# Reading an interface: side-chain swaps in a minibinder

The starting design was an 80-residue minibinder against a Burkholderiaceae protein annotated as containing a calcium/calmodulin-dependent protein kinase II association domain.

Target sequence: MLKHIVLASALTLVAHSAAFAKDIDMPVVYSGVAATPADVKQAEVARLFDRWNAALATGNPDQVTSLYASNAVLEPTLSNKVRTTPEEIRNYFASFLKLKPQGVINYRQIRMLDDNVALDTGVYTFSLTKDGKRQQAQARYTYVYEKQEGEWKIINHHSSAMPESKS

Starting design: MPKNLTPLQRQALRNIVQMEGRLKSNPIAFEFYAEQELKDLLEESGGSPSSKAFARFMREAVEEYKTDPEVMERLRALLQ

In silico complex, binder last:
Amino acid sequence: MLKHIVLASALTLVAHSAAFAKDIDMPVVYSGVAATPADVKQAEVARLFDRWNAALATGNPDQVTSLYASNAVLEPTLSNKVRTTPEEIRNYFASFLKLKPQGVINYRQIRMLDDNVALDTGVYTFSLTKDGKRQQAQARYTYVYEKQEGEWKIINHHSSAMPESKS
Amino acid sequence: MPKNLTPLQRQALRNIVQMEGRLKSNPIAFEFYAEQELKDLLEESGGSPSSKAFARFMREAVEEYKTDPEVMERLRALLQ
């Protein structure tokens, strides 16, 4: 009786302690899919990510790069180099698209700075595939959009890894 | 292995070794990061023969790392 109670308590305490210690030390977790904004203007900006994500699915770096303004800046998650020209942006996506990336927005905040300038900030998760293996990579993001000649263009895109490392 | 690393080569090695520690459970992301560092090195060095040899060595090491966990320790030793 006592040994069974102690063993069950020890297993419960170990599992409970591991989960409890993990929860205490773990940062905020962003999971799931962010809702579409109810505001019509914000919903329009939210769809710009869907367009960008669909461009990734084409596997064509020119399709992705065309969504960026000619003077856009890209600060990618997986490269130290800040990309400040269409050629540098294209070269990044020529490599990145080989991983067949597809993103999901986990958390989103959109700000309309004026009728022609919007911020989309939050957390997204990418599915990446290589050599038949799949893994996910989560990052914090900011897109800055400017409407140019009736078309929304990305003028800045920052993506940074979550600060906690996986071991 | 090149005997004497240029400053650009040393920095690329340092960046790759450091990022492995942050991406231990994300080998696809680590391998992509390493390749971008080597592409940037080759561009910044003008494709010099020593940088081409270094990039080739590093690409082979990253591939070997998939099956030999001691590779990264050998790479760290080059920074000492």

The binder sat mainly on its second helix. Its Ile28 packed against the target's Leu99, Leu128, Thr129, Lys130 and Gln135, while its Phe32 met a largely hydrophobic patch. Farther along, the helix lay beside the target loop running from Leu78 to Lys81.

All structures and outcomes here came from computation, not from experiment. Each round changed the best design so far, called the parent.

## Round 1: S25N, N26S, E70A

The binder's loop residues Ser25 and Asn26 only grazed the target near Gln135, and Glu70 had no lasting contact. With all three replaced, predicted affinity increased, and this variant became the parent.

Ser26 hydrogen-bonded to the backbone of the target's Gln136, Asn25 brushed that residue, and Ala70 stayed clear. Elsewhere, the binder's Glu37 gained packing on Asn80, and its Lys66 lost a salt bridge to Asp131. The serine may have anchored the loop, though its contribution was not isolated.

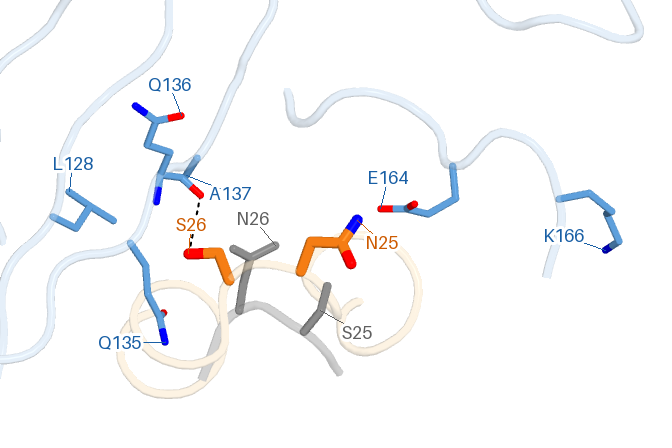
N26S and S25N near the target's Gln135, Gln136 and Lys166, with old side chains gray, new ones orange and target residues blue. Each close-up shows one of several predicted models, with close polar atoms joined by dashes; the text counts only contacts that most of the models share.

## Round 2: Y33N, E37T

The binder's Tyr33 packed on the target's Leu78 and Asn80 and hydrogen-bonded to the latter, which Glu37 also touched. The modelled interaction became much weaker.

No reliable placement emerged for the variant. Both replacements were shorter, so they probably could not cover the target loop as the ring and the glutamate had.

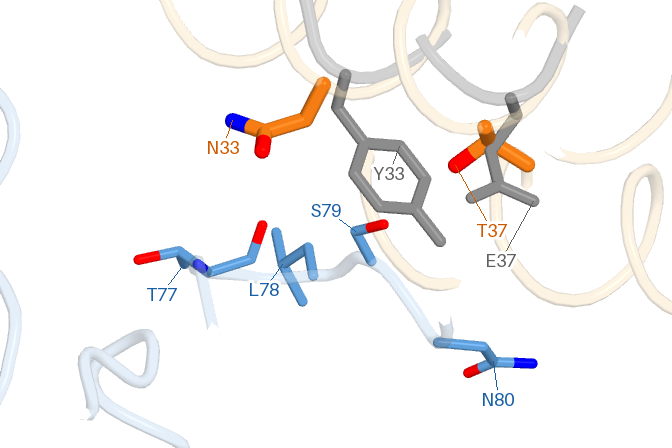
Y33N and E37T beside the target's Leu78, Ser79 and Asn80.

## Round 3: P27S, F32N

The binder's Pro27 rested on the target's Gln135, and Phe32 on Leu78, Tyr92, Ser95, Phe96 and Leu99. The variant was a far poorer predicted binder.

Its position on the target was uncertain. A small polar amide would poorly replace a phenyl ring among hydrophobic neighbors, and losing proline may also have loosened the start of the helix.

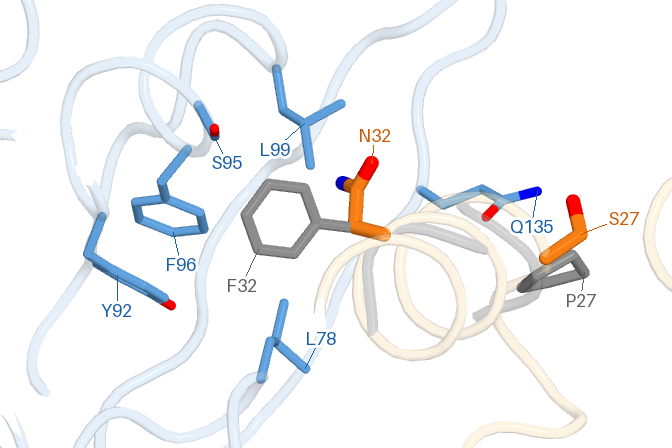
F32N and P27S overlaid on the parent's pose, with the target's Leu78, Phe96, Leu99 and Gln135.

## Round 4: F32Y, Q36S, E37Q

In the parent, Phe32 filled the hydrophobic patch, while Gln36 and Glu37 packed on the target's Ser79 and Asn80. Predicted affinity decreased sharply.

Tyr32 hydrogen-bonded to the target's Ser95 and the Phe96 backbone but no longer reached Tyr92. Ser36 and Gln37 only skimmed the loop, and the binder's Asp40 and Glu43 let go of Lys81. The new hydrogen bonds apparently could not repay these losses.

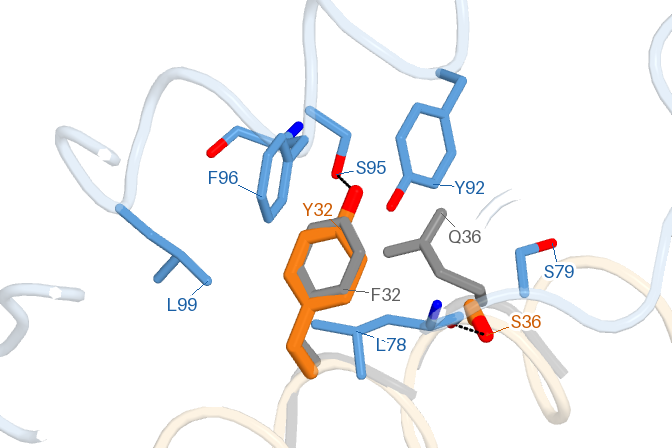
F32Y and Q36S with the target's Ser79, Tyr92, Ser95 and Phe96.

## Round 5: P27N, E31K, Y33M

The binder's Pro27 touched the target's Gln135, Glu31 formed a salt bridge with Lys130, and Tyr33 held Leu78 and Asn80. This combination was expected to be a much weaker binder.

Asn27 hydrogen-bonded to Gln135, but Lys31 found no stable partner and Met33 kept only Leu78. The binder's Ser26 lost its hydrogen bond, and Ile28 some packing. Reversing the charge and removing the tyrosine hydroxyl plausibly weakened separate anchors at once.

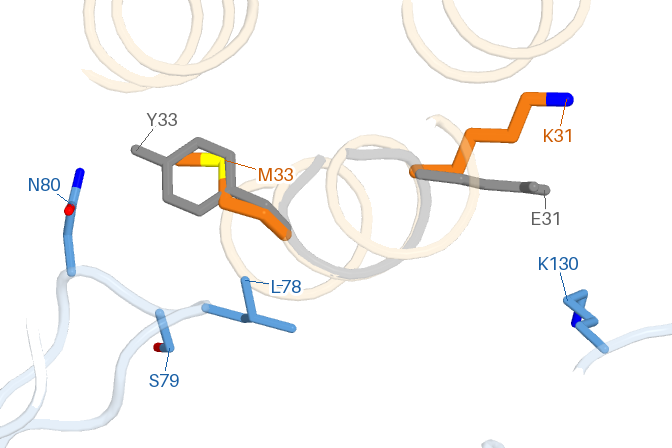
Y33M and E31K with the target's Leu78, Asn80 and Lys130.

## Round 6: N15Q, A29K, E31Q

The binder's Asn15 lightly touched the target's Asn80, Ala29 packed on Leu78, and Glu31 paired with Lys130. The swaps left the modelled interaction far weaker.

The complex could not be modelled with confidence. Lysine may have put a charge into a close, nonpolar contact, while neutral glutamine could not preserve the salt bridge.

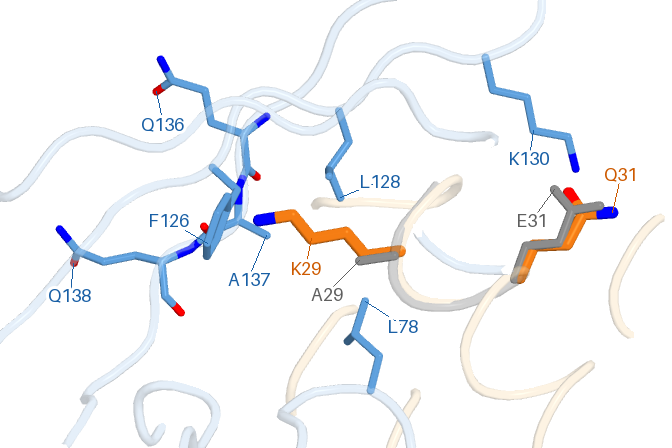
A29K and E31Q overlaid on the parent's pose, near the target's Leu78, Leu128 and Lys130.

## Round 7: A29V, F32M

The binder's Ala29 and Phe32 both touched the target's Leu78, with Phe32 spanning the rest of the patch. The result was a much poorer predicted binder.

No dependable pose was found, although both swaps were hydrophobic. Shape probably mattered too: valine branches close to the backbone and suits helices less than alanine, and methionine lacks a flat ring.

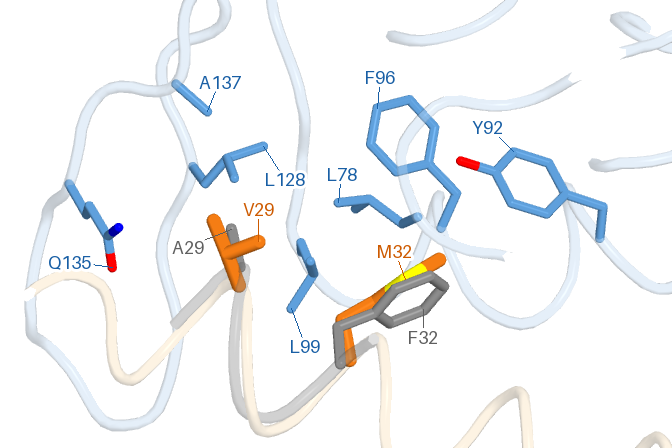
F32M and A29V among the target's Leu78, Tyr92, Phe96 and Leu128.

## Round 8: R22K, A29R

The binder's Arg22 grazed the target's Met162 and Glu164, and Ala29 lay against Leu78. Predicted affinity fell steeply.

The variant had no clear docking position. R22K conserved charge at a marginal contact, so the likelier culprit was arginine, long and charged, where a methyl group had sat.

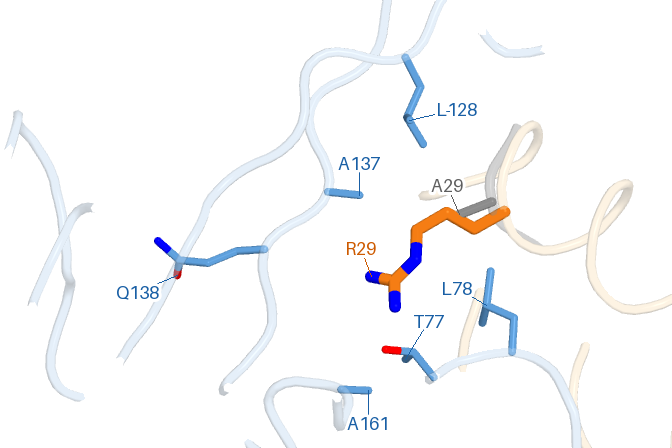
A29R near the target's Leu78, Leu128 and Ala137.

## Round 9: S26Q, A29L, K39Q

The binder's Ser26 bonded to the target's Gln136 backbone, Ala29 met Leu78, and Lys39 brushed Ser95. The modelled interaction got weaker.

Leu29 packed on Leu78 and Ala137, and Gln39 hydrogen-bonded to Ser95, but Gln26 lost the backbone bond. The binder shifted, gaining a salt bridge from its Asp40 to Arg83 while its Tyr33 and Glu37 stopped packing on Asn80. Leucine seemingly fitted only at the price of moving the helix.

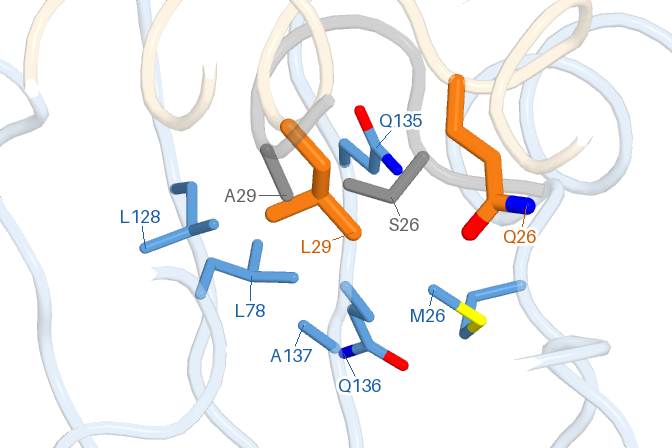
A29L and S26Q with the target's Leu78, Gln135, Gln136 and Ala137.

## Round 10: E31L, Q36R, E37Q

The binder's Glu31, Gln36 and Glu37 contacted the target's Lys130, Ser79 and Asn80, respectively. The variant was expected to bind far more weakly.

Its placement was too uncertain to read contacts from. Removing two acids and adding arginine made the helix more positive, which probably suited a surface bearing Lys81, Arg83 and Lys130 poorly.

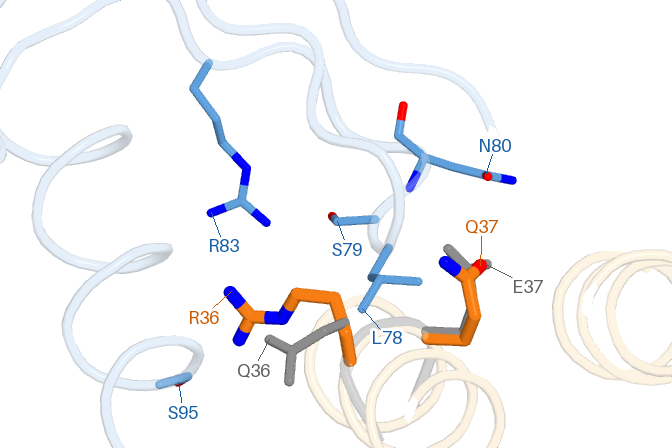
Q36R and E37Q overlaid on the parent's pose, beside the target's Ser79, Asn80 and Arg83.

## Round 11: G21P, D40V

The binder's Gly21 lay just within reach of the target's Glu164, and Asp40 packed on Lys81. This pair gave a better predicted binder and was carried forward as the parent.

Pro21 brushed the target's Ser165, and Val40 kept the packing on Lys81. The binder gained hydrogen bonds from Asn15 to Asn80 and from Glu37 to the Asn80 backbone, and its Arg22 packed on Ala161. Valine may have suited the lysine's hydrocarbon stem, or proline may have repositioned the first helix; the two were not tested separately.

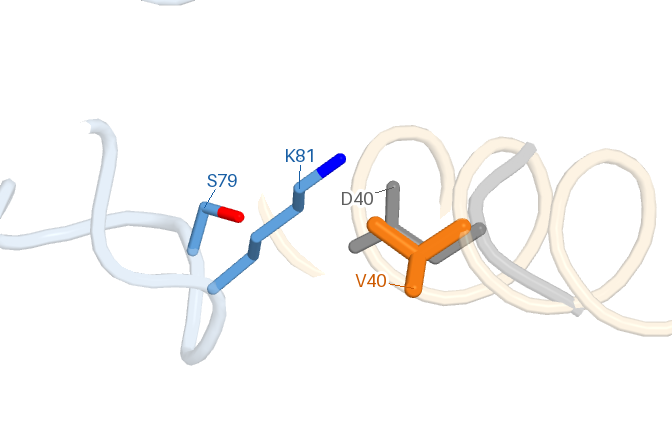
D40V beside the target's Ser79 and Lys81.

## Round 12: P27R, E31K

In the new parent, Pro27 still rested on the target's Gln135 and Glu31 still paired with Lys130. Predicted affinity dropped substantially.

Arg27 made a backbone hydrogen bond to Gln135, but Lys31 now sat close to the like-charged Lys130, and the binder's Ser26 lost its bond. Trading attraction for repulsion was a likely cause, although proline was also removed, as in round 5.

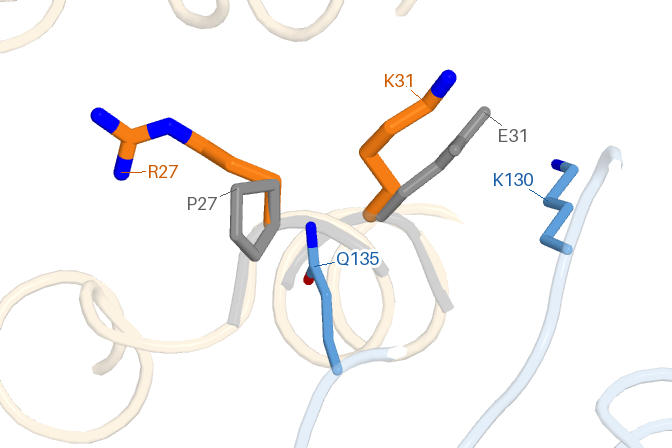
E31K and P27R with the target's Lys130 and Gln135.

## Round 13: S26H, Q36H, E37H

The binder's Ser26 and Glu37 hydrogen-bonded to the target backbone at Gln136 and Asn80, and Gln36 packed on Ser79. With histidines at these sites, the modelled interaction was much weaker.

No trustworthy complex resulted. Rigid imidazole rings probably could not reproduce the fit of a small hydroxyl and two flexible side chains.

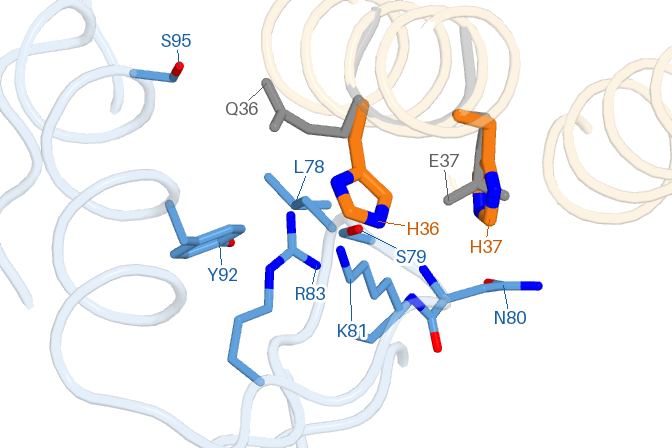
Q36H and E37H overlaid on the parent's pose, along the target's Ser79, Asn80 and Lys81.

## Round 14: N25E, S26L

The binder's Asn25 grazed the target's Lys166, while Ser26 held the Gln136 backbone. A far poorer predicted binder resulted.

Glu25 made no persistent contact, and Leu26 packed on Gln135 without the hydrogen bond. The binder's Asn15, Arg22 and Leu23 also lost contacts, suggesting that this loop helped to position the first helix.

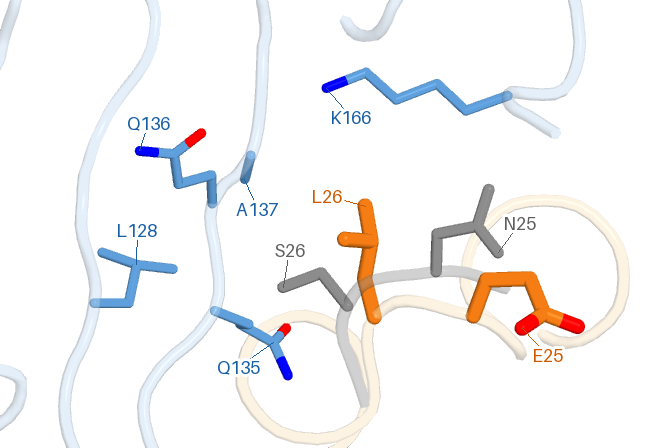
S26L and N25E near the target's Gln135, Gln136 and Lys166.

## Round 15: N15Q, E37Q

The binder's Asn15 and Glu37 both hydrogen-bonded to the target's Asn80, Glu37 through that residue's backbone. The variant was expected to be a weaker binder.

Gln37 retained the glutamate's contacts, whereas Gln15 only brushed Asn80. The extra methylene at position 15 probably spoiled the bond's geometry, though the lost charge at 37 may have contributed.

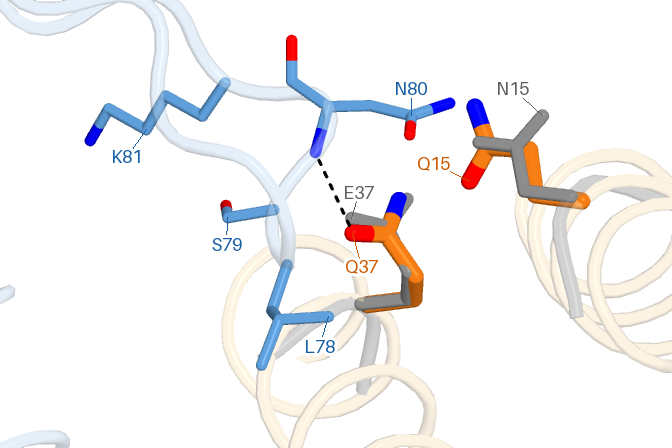
E37Q and N15Q around the target's Ser79, Asn80 and Lys81.

## What this target wants

The best design came from round 11 and combined G21P, S25N, N26S, D40V and E70A. It was a far better predicted binder than the start, with a confidently modelled interface.

Final design: MPKNLTPLQRQALRNIVQMEPRLKNSPIAFEFYAEQELKVLLEESGGSPSSKAFARFMREAVEEYKTDPAVMERLRALLQ

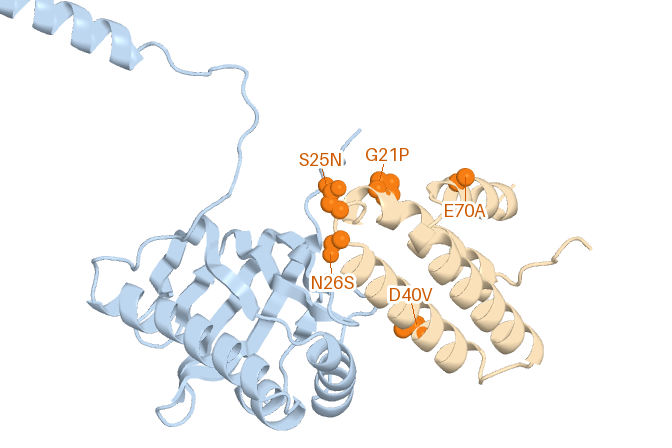
The final complex, with the target pale blue, the binder pale orange and side chains that differ from the start as orange spheres.

Because swaps always came in groups, preferences at single positions remain inferences. The predictions favor a hydrophobic core on the binder's second helix: Ile28, which was never varied, a small Ala29 against the target's Leu78, and Phe32 in the patch around Phe96. Pro27 belongs at its edge, against Gln135.

Around that core, they favor precisely sized polar side chains on the binder: Ser26 for the target's Gln136 backbone, Gln36 for Ser79, and Asn15, Tyr33 and Glu37 for Asn80. Acids at binder positions 31 and 43 complement the target's Lys130 and Lys81, while valine at 40 can pack on the latter.

The predictions argue against bulky residues at binder positions 26 and 29, replacing the ring at 32 or 33, losing the acid at 31, and adding positive charge along this face. A new hydrogen bond is not expected to help when it comes at the cost of established packing.